Designing a nanobody against an Aha1-like bacterial protein

How can a binder cover greasy side chains without stranding the charged groups and exposed backbone beside them? That is the problem posed by this site on an Activator of Hsp90 ATPase homologue 1/2-like C-terminal domain-containing protein from Bacteroidota. All structures and changes in binding here are computed predictions, unconfirmed by measurement.

Target: MSESMIINEKIAFKSNKKEVWNLLTDPGMTKKYMFGCAVLSDWNLGSSITWKGLTEGGDEIIYVKGRITEIIEGERVSFTMFDPNMGIEDKPENYINLTYTLEDSETGTILQLIQEGFEGVENAEKRYPSEEPIC

Starting nanobody: QVQLVESGGGLVQAGGSLRLSCGASGTVFAFFSFGWYRQASGKQRELVASIRTSGVTFYADSVKGRFTISRDNAKNTVYLQMNSLKPEDTAVYYCKARPLLPNPRKHYWGQGTQVTVSS

Predicted structure:
């Protein structure tokens, strides 16, 4: 049986869905929690999505690249992810998928994060946290 | 930038207790899951306990019932309460943070704190 290599996490926020969506999709906001990495995308189905930052030497670098596979603004976005710096071939089989889903709660917003598609990726064990229990 | 600083290690008699702390500096502590790992001399590093953003915990069989992991998001701190310590628990203990969102690094490690349990 292929053990599902799925990361499934929920994060509770006191903020409303619009504010959480902005936290996830605004380049200025992602810089604050992704160590200066800005998310860049047109936020349409099929658009590219990249996270760009700076090396220690001050050069621009792409840490994560992918493409949007589903989007409902303010509610849900799915995109593929590839780390171009891992020394593996840039081909579709080496991409994983990340989905953000936002739901209202009585106290704010629940963000559900699902990362999946690790089974076919080269060096999957390095990308999947094999030392942690599978959901 | 996330920096992880462990503290609370030391020398303790068997049967004693220690509480390790892992202070995380950085912007959004809530976007990370955390774990405590240990490495005894000459051994491979092993997972001891982990805690998800939801608060769900996992423990290695060797420490279950004796160790408790917790997180305090307001203080940006993860704890490992270690009770009923045994000489076999002697190791360097490391805090690990794993980002749940796209991130330049797949994980962050602290520098470790030594725990020595004398018989």
């Amino acid at each position: 049986m292929s053990e599902s290599m799925i990361i499934n996490e929920k994060i509770a926020f006191k903020s409303n869905k619009k504010e959480v969506w902005n936290l996830l999709t605004d380049p200025g906001m992602t810089k604050k929690y992704m160590f200066g990495c800005a998310v860049l995308s047109d936020w349409n189905l099929g658009s590219s999505i990249t996270w760009k930052g700076l090396t220690e030497g001050g050069d621009e670098i792409i840490y994560v690249k992918g493409r949007i596979t589903e989007i409902i603004e303010g509610e849900r976005v799915s995109f593929t992810m590839f780390d171009p710096n891992m020394g593996i071939e840039d081909k579709p089989e080496n991409y994983i998928n990340l989905t953000y889903t936002l739901e209202d709660s009585e106290t704010g917003t629940i963000l559900q994060l699902i990362q999946e598609g690790f089974e076919g990726v080269e060096n999957a064990e390095k990308r999947y946290p094999s030392e942690e229990p599978i959901c | 930038q996330v920096q992880l600083v462990e503290s609370g290690g030391g020398l303790v008699q068997a049967g004693g207790s220690l509480r390790l702390s892992c202070g995380a500096s950085g912007t959004v502590f809530a976007f990370f899951s955390f774990g405590w790992y240990r490495q005894a001399s000459g051994k491979q590093r092993e997972l001891v306990a982990s805690i998800r953003t939801s608060g769900v915990t996992f423990y290695a069989d060797s420490v279950k019932g004796r160790f408790t992991i917790s997180r305090d998001n307001a203080k940006n701190t993860v704890y490992l309460q270690m009770n009923s310590l045994k000489p076999e628990d002697t190791a360097v203990y490391y805090c690990k943070a794993r980002p749940l969102l796209p991130n330049p690094r797949k994980h962050y490690w602290g520098q470790g704190t030594q725990v020595t349990v004398s018989s």

Numbering runs sequentially along each chain, not by an antibody scheme. Mutations are always in the binder, and each design is compared with the working design, the best so far.

1. Q: Does Phe58Leu + Pro102Gly undermine the starting design?
A: Yes, predicted binding weakens. In the binder, CDR2's Phe58 rests on target Pro133, and CDR3's Pro102 nestles among target Met34, Trp51, Val64, Phe79, Met81 and Leu98. Both mutations remove nonpolar surface, a possible cost, but no reliable pose emerges to show it.

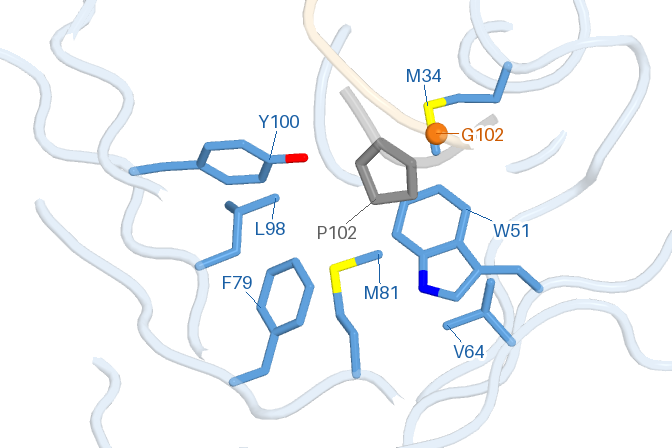
Pro102Gly near target Met34, Trp51 and Met81, with the old side chain gray, the new orange and target residues blue. Only one of the repeated predictions is pictured each time, with dashes for its possible hydrogen bonds; some don't hold up in repeat predictions, and the text doesn't count them.

2. Q: How would Val28Pro + Leu100Asn + Lys106Ala + His107Pro change engagement with the target?
A: It is predicted to weaken engagement. Binder Val28, in CDR1, lies against target Tyr33. In CDR3, Leu100 touches target Glu9 and Leu113, Lys106 pairs with target Asp83, and His107 has no stable partner. Lost packing or charge pairing could be responsible, but the new pose is uncertain.

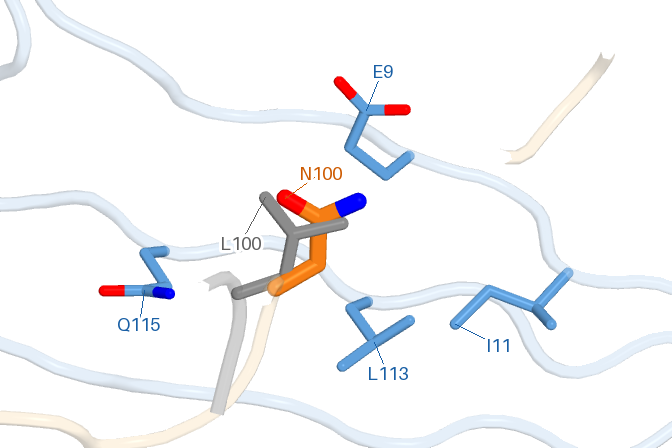
Leu100Asn near target Glu9, Ile11, Leu113 and Gln115.

3. Q: Would Phe31Tyr + Phe58His + Leu101Lys + Tyr108Trp make the binder better?
A: Probably not; it looks far worse. Binder Phe31 and Leu101 occupy hydrophobic surroundings, including target Phe13 and Leu113 respectively, while Phe58 meets target Pro133 and Tyr108 target Phe35. Burying a hydroxyl or a charge is probably expensive, though no dependable pose confirms this.

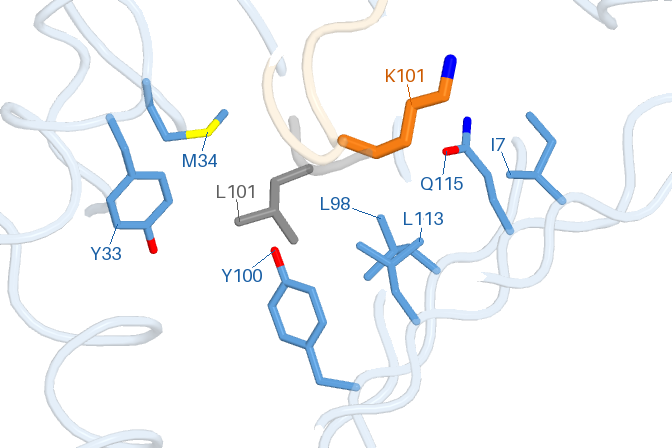
Leu101Lys near target Tyr33, Met34, Tyr100 and Leu113.

4. Q: Suppose Ser54Asp + Pro102Gly were introduced. What would happen to binding?
A: It would probably weaken. Binder Ser54, in CDR2, only grazes target Glu9 and Lys10, whereas glycine removes the well-packed ring at binder position 102. The mutant cannot be placed reliably, so the cause stays open.

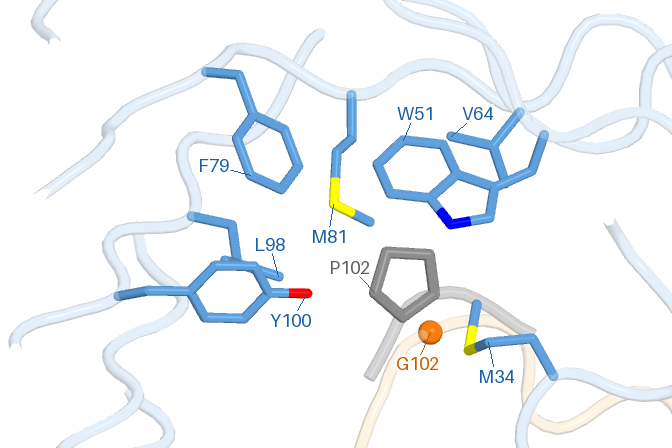
Pro102Gly near target Trp51, Val64 and Phe79.

5. Q: Does Phe32Leu + Pro102Gly undermine the working design?
A: Yes, according to the prediction. Binder Phe32, in CDR1, merely brushes target Phe35, and the mutant has no trustworthy pose. The recurring Pro102Gly may be costly in this starting background, but it is never tested alone.

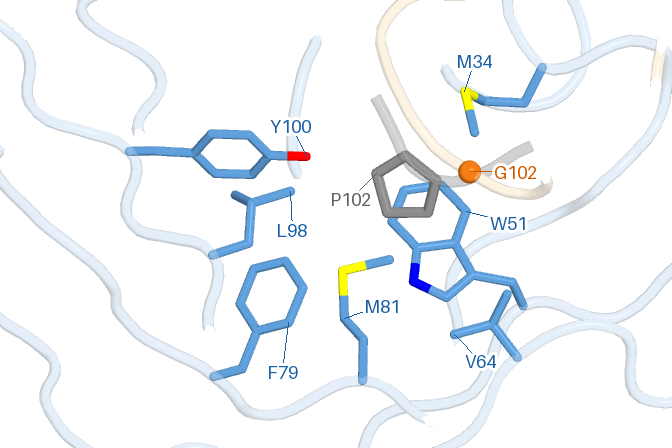
Pro102Gly near target Met81, Leu98 and Tyr100.

6. Q: How would Arg52Lys + Thr53Leu change engagement?
A: Modelled engagement weakens. In CDR2, Arg52 forms a salt bridge with target Glu9, while Thr53 hydrogen-bonds to target Glu9 and the Lys10 backbone. Lysine keeps the charge with different geometry, and leucine may crowd the strand. No clear pose settles it.

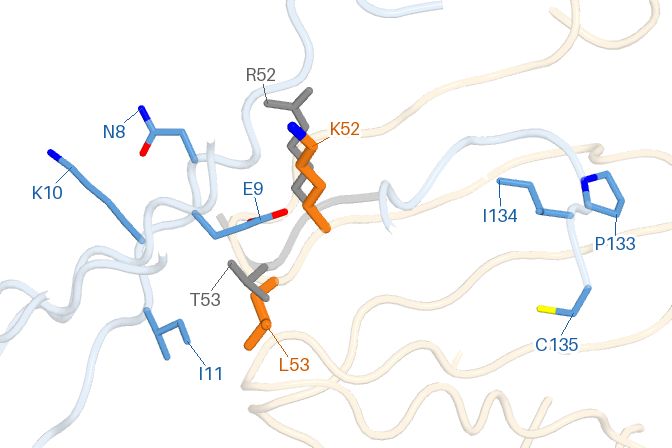
Arg52Lys + Thr53Leu near target Glu9, Lys10 and Ile11.

7. Q: Would Val28Ile + Ala30Asn make the binder better?
A: Probably, yes. In CDR1, the larger Ile28 keeps valine's contact with target Tyr33 and adds Lys32. Where Ala30 only skimmed target Ile11, Asn30 hydrogen-bonds to the target's Ala12 backbone and lies against Phe13. Extra packing and an amide suited to exposed backbone may both help, though the pose also shifts. This becomes the working design.

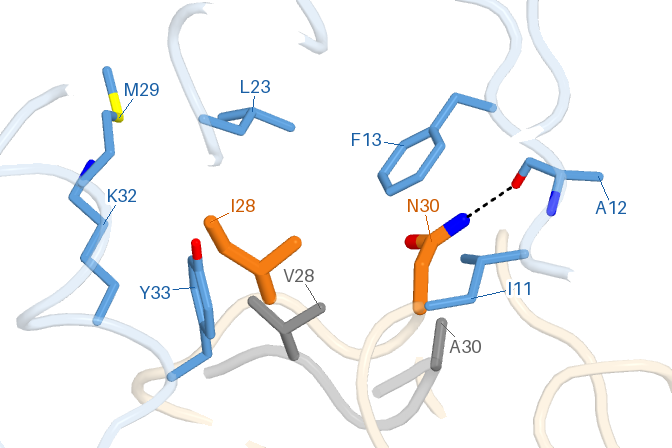
Val28Ile + Ala30Asn near target Ala12, Phe13, Lys32 and Tyr33.

8. Q: Suppose Lys96Tyr + Lys106Glu were introduced. What would happen to binding?
A: Probably little change at all. CDR3's Lys96 loses its salt bridge to target Glu131, and the tyrosine just grazes target Ser130. As the pose shifts, binder position 106 trades packing on target Phe35 for a salt bridge to target Arg127. One ion pair may offset the other; neither mutation is kept.

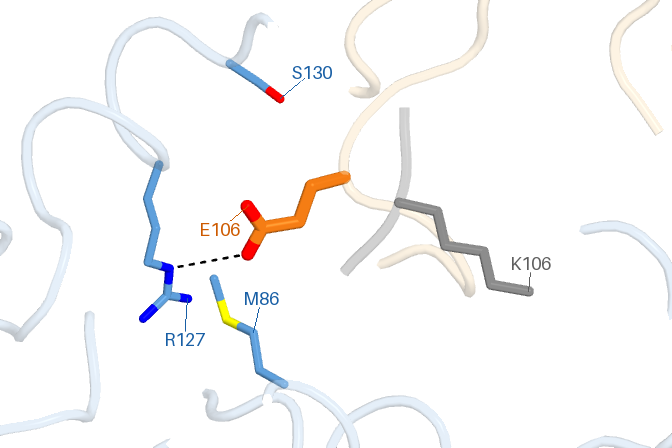
Lys106Glu near target Arg127 and Ser130, with the old binder overlaid on the new pose.

9. Q: Does Phe31Tyr + Pro102Val undermine the working design?
A: Yes, severely, in the prediction. Binder Phe31 sits among target Ile11, Phe13, Leu23, Leu24 and Tyr33, and Pro102 against target Trp51, Phe79, Met81 and Leu98. Tyrosine's hydroxyl may again suit its greasy surroundings poorly, or branched valine may distort the loop. No credible pose distinguishes these.

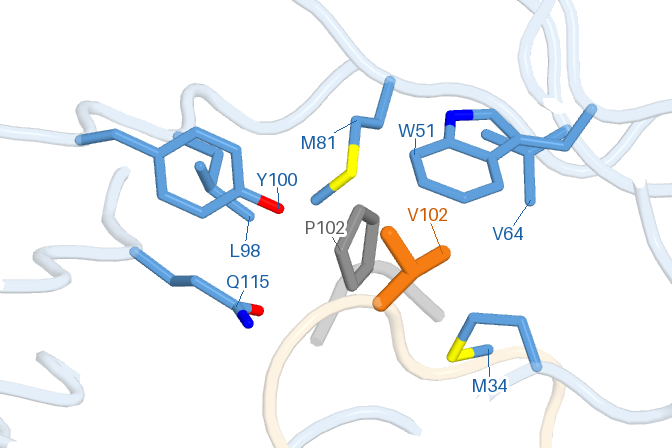
Pro102Val near target Trp51, Met81 and Leu98.

10. Q: How would Thr53Gly + Asn103Ile change engagement?
A: It is predicted to strengthen engagement. Binder position 53 gives up its hydrogen bonds to target Glu9 and Lys10, leaving only light contact. CDR3 position 103 exchanges a hydrogen bond to target Asp83 for packing on target Trp51, Val64 and Met81. Covering that hydrophobic patch plausibly outweighs the polar losses. Both mutations carry forward.

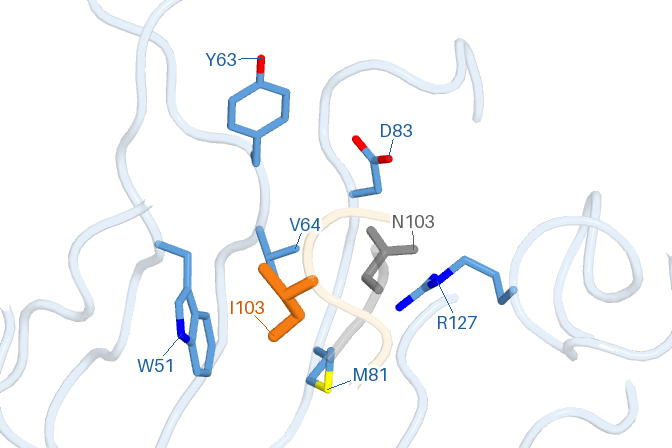
Asn103Ile near target Trp51, Val64, Met81 and Asp83.

11. Q: Would Phe58Asn + Leu100Asn make the binder better?
A: Probably not; it looks much worse. Binder position 58 has no lasting contact before or after. Leu100 packs against target Glu9 and Ile11, whereas asparagine scarcely reaches the target. This points to a need for nonpolar bulk at binder position 100.

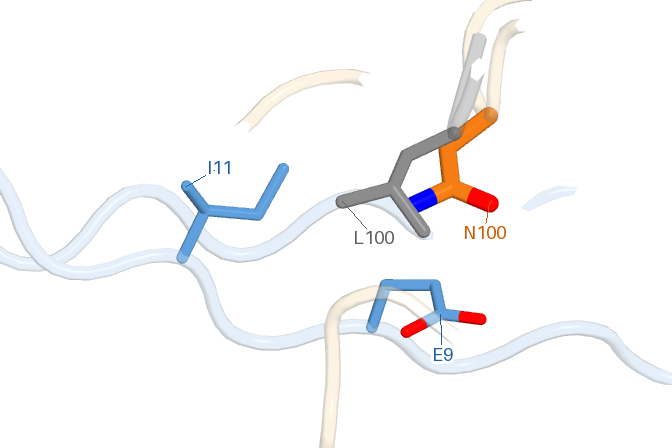
Leu100Asn near target Glu9 and Ile11.

12. Q: Suppose Phe32Leu + Ser54Asp + Pro102Gly + His107Pro were introduced. What would happen to binding?
A: It would likely improve. Binder positions 32 and 107 lose only glancing contacts, and Asp54 keeps serine's backbone hydrogen bond with target Lys10. Gly102 gives up packing on target Met81 and Leu98 but hydrogen-bonds through its backbone to target Gln115. The pose shifts, and binder Gly53 pairs with the target's Ala12 backbone. All four mutations appeared in poorer designs, so context seems to matter, although the contacts do not clearly explain the gain. All four are kept.

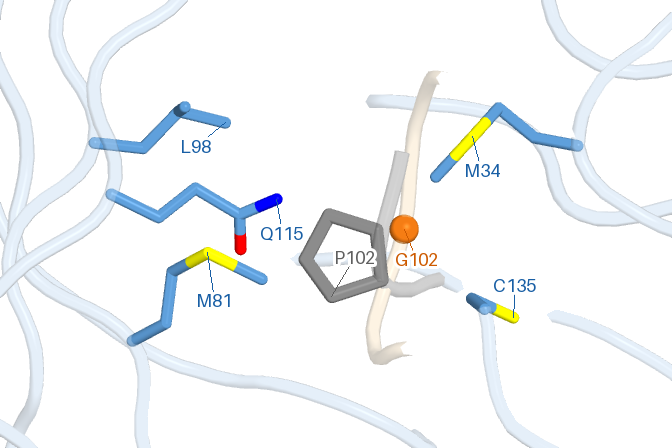
Pro102Gly near target Met81, Leu98 and Gln115.

13. Q: Does Phe31Met + Ile103Val undermine the working design?
A: No, it is predicted to build on it. Binder Met31 keeps phenylalanine's contacts with target Phe13 and Tyr33, exchanging Ile11 for Leu111. Ile103 had come to only brush target Arg127 and Cys135; with another pose shift, valine settles on target Met34 and Val64. Flexible methionine and compact valine may fit better while staying nonpolar. This becomes the working design.

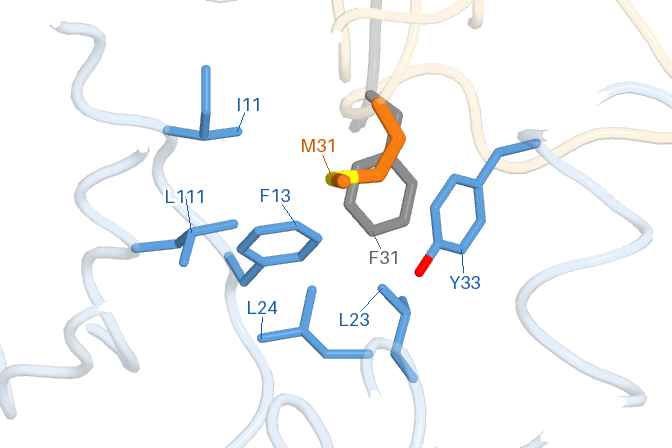
Phe31Met near target Phe13, Tyr33 and Leu111.

14. Q: How would Ala97Val + Arg105Gly change engagement?
A: Predicted engagement weakens sharply. In CDR3, valine firms up alanine's faint contact with target Phe35. However, Arg105 packs against target Phe35, Cys37 and Tyr63 and hydrogen-bonds to Tyr63 and the Phe35 backbone, and glycine retains none of this. That loss probably dominates, though CDR2 also loses bonds to target Glu9.

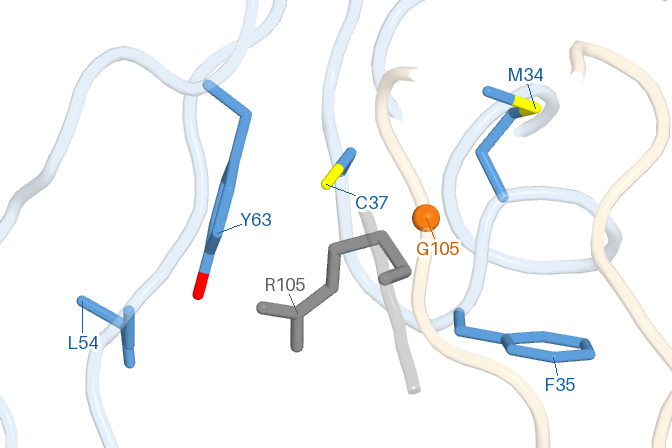
Arg105Gly near target Phe35, Cys37 and Tyr63.

15. Q: Would Pro99Leu + Leu100Asn make the binder better?
A: Probably not; it looks far worse. The pose shifts, and CDR3 position 99 keeps target Met34 while swapping Phe35 for Tyr33. Binder Asn100 hydrogen-bonds to target Glu9 but loses leucine's packing on target Ile11 and Leu113 and its backbone bond to Gln115. One polar contact seems poor compensation, though removing proline may also hurt.

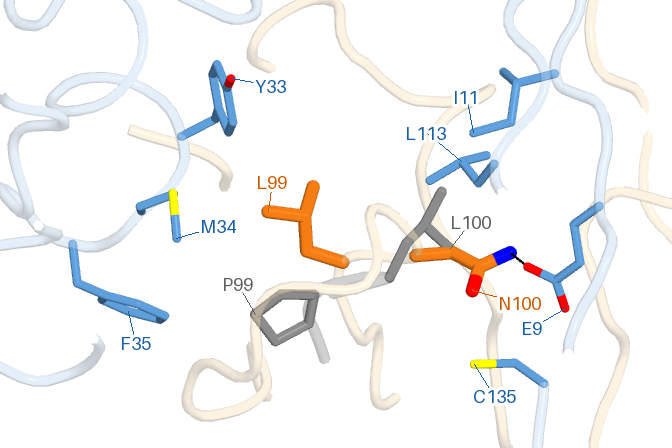
Pro99Leu + Leu100Asn near target Glu9, Ile11, Met34 and Leu113.

Design 13 is the best overall, predicted to bind far better than the start. It carries Val28Ile + Ala30Asn + Phe31Met + Phe32Leu + Thr53Gly + Ser54Asp + Pro102Gly + Asn103Val + His107Pro.

Final nanobody: QVQLVESGGGLVQAGGSLRLSCGASGTIFNMLSFGWYRQASGKQRELVASIRGDGVTFYADSVKGRFTISRDNAKNTVYLQMNSLKPEDTAVYYCKARPLLGVPRKPYWGQGTQVTVSS

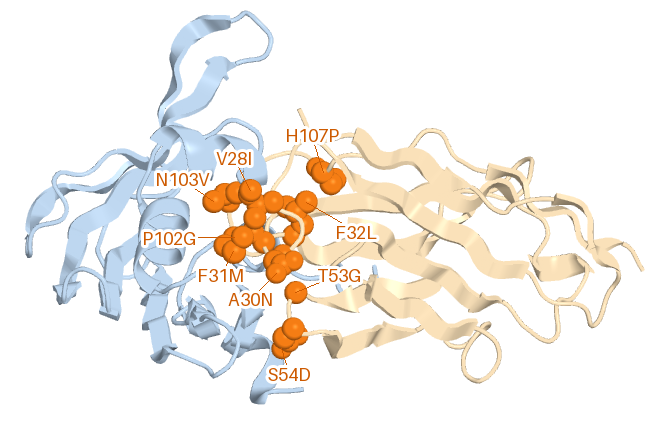
The final complex, target pale blue and binder pale orange, with side chains that differ from the start as orange spheres.

What does this target want? The predictions favor a hydrophobic centre: binder Ile28 and Met31 against target Tyr33, Leu100 and Leu101 around target Leu113, and Val103 on target Met34 and Val64. Around it, they favor polar groups with definite partners: binder Asn30 with the target's Ala12 backbone, Arg52 with target Glu9, and Arg105 with target Tyr63 and the Phe35 backbone. Binder Lys96 pairs with target Glu131 but appears replaceable when another salt bridge forms. Glycine suits binder positions 53 and 102 in this background, where the backbone supplies hydrogen bonds.

The predictions argue against tyrosine at binder position 31, asparagine at 100, lysine at 101 and removing the Arg105 side chain. Since mutations always came in groups, each of these preferences remains an inference.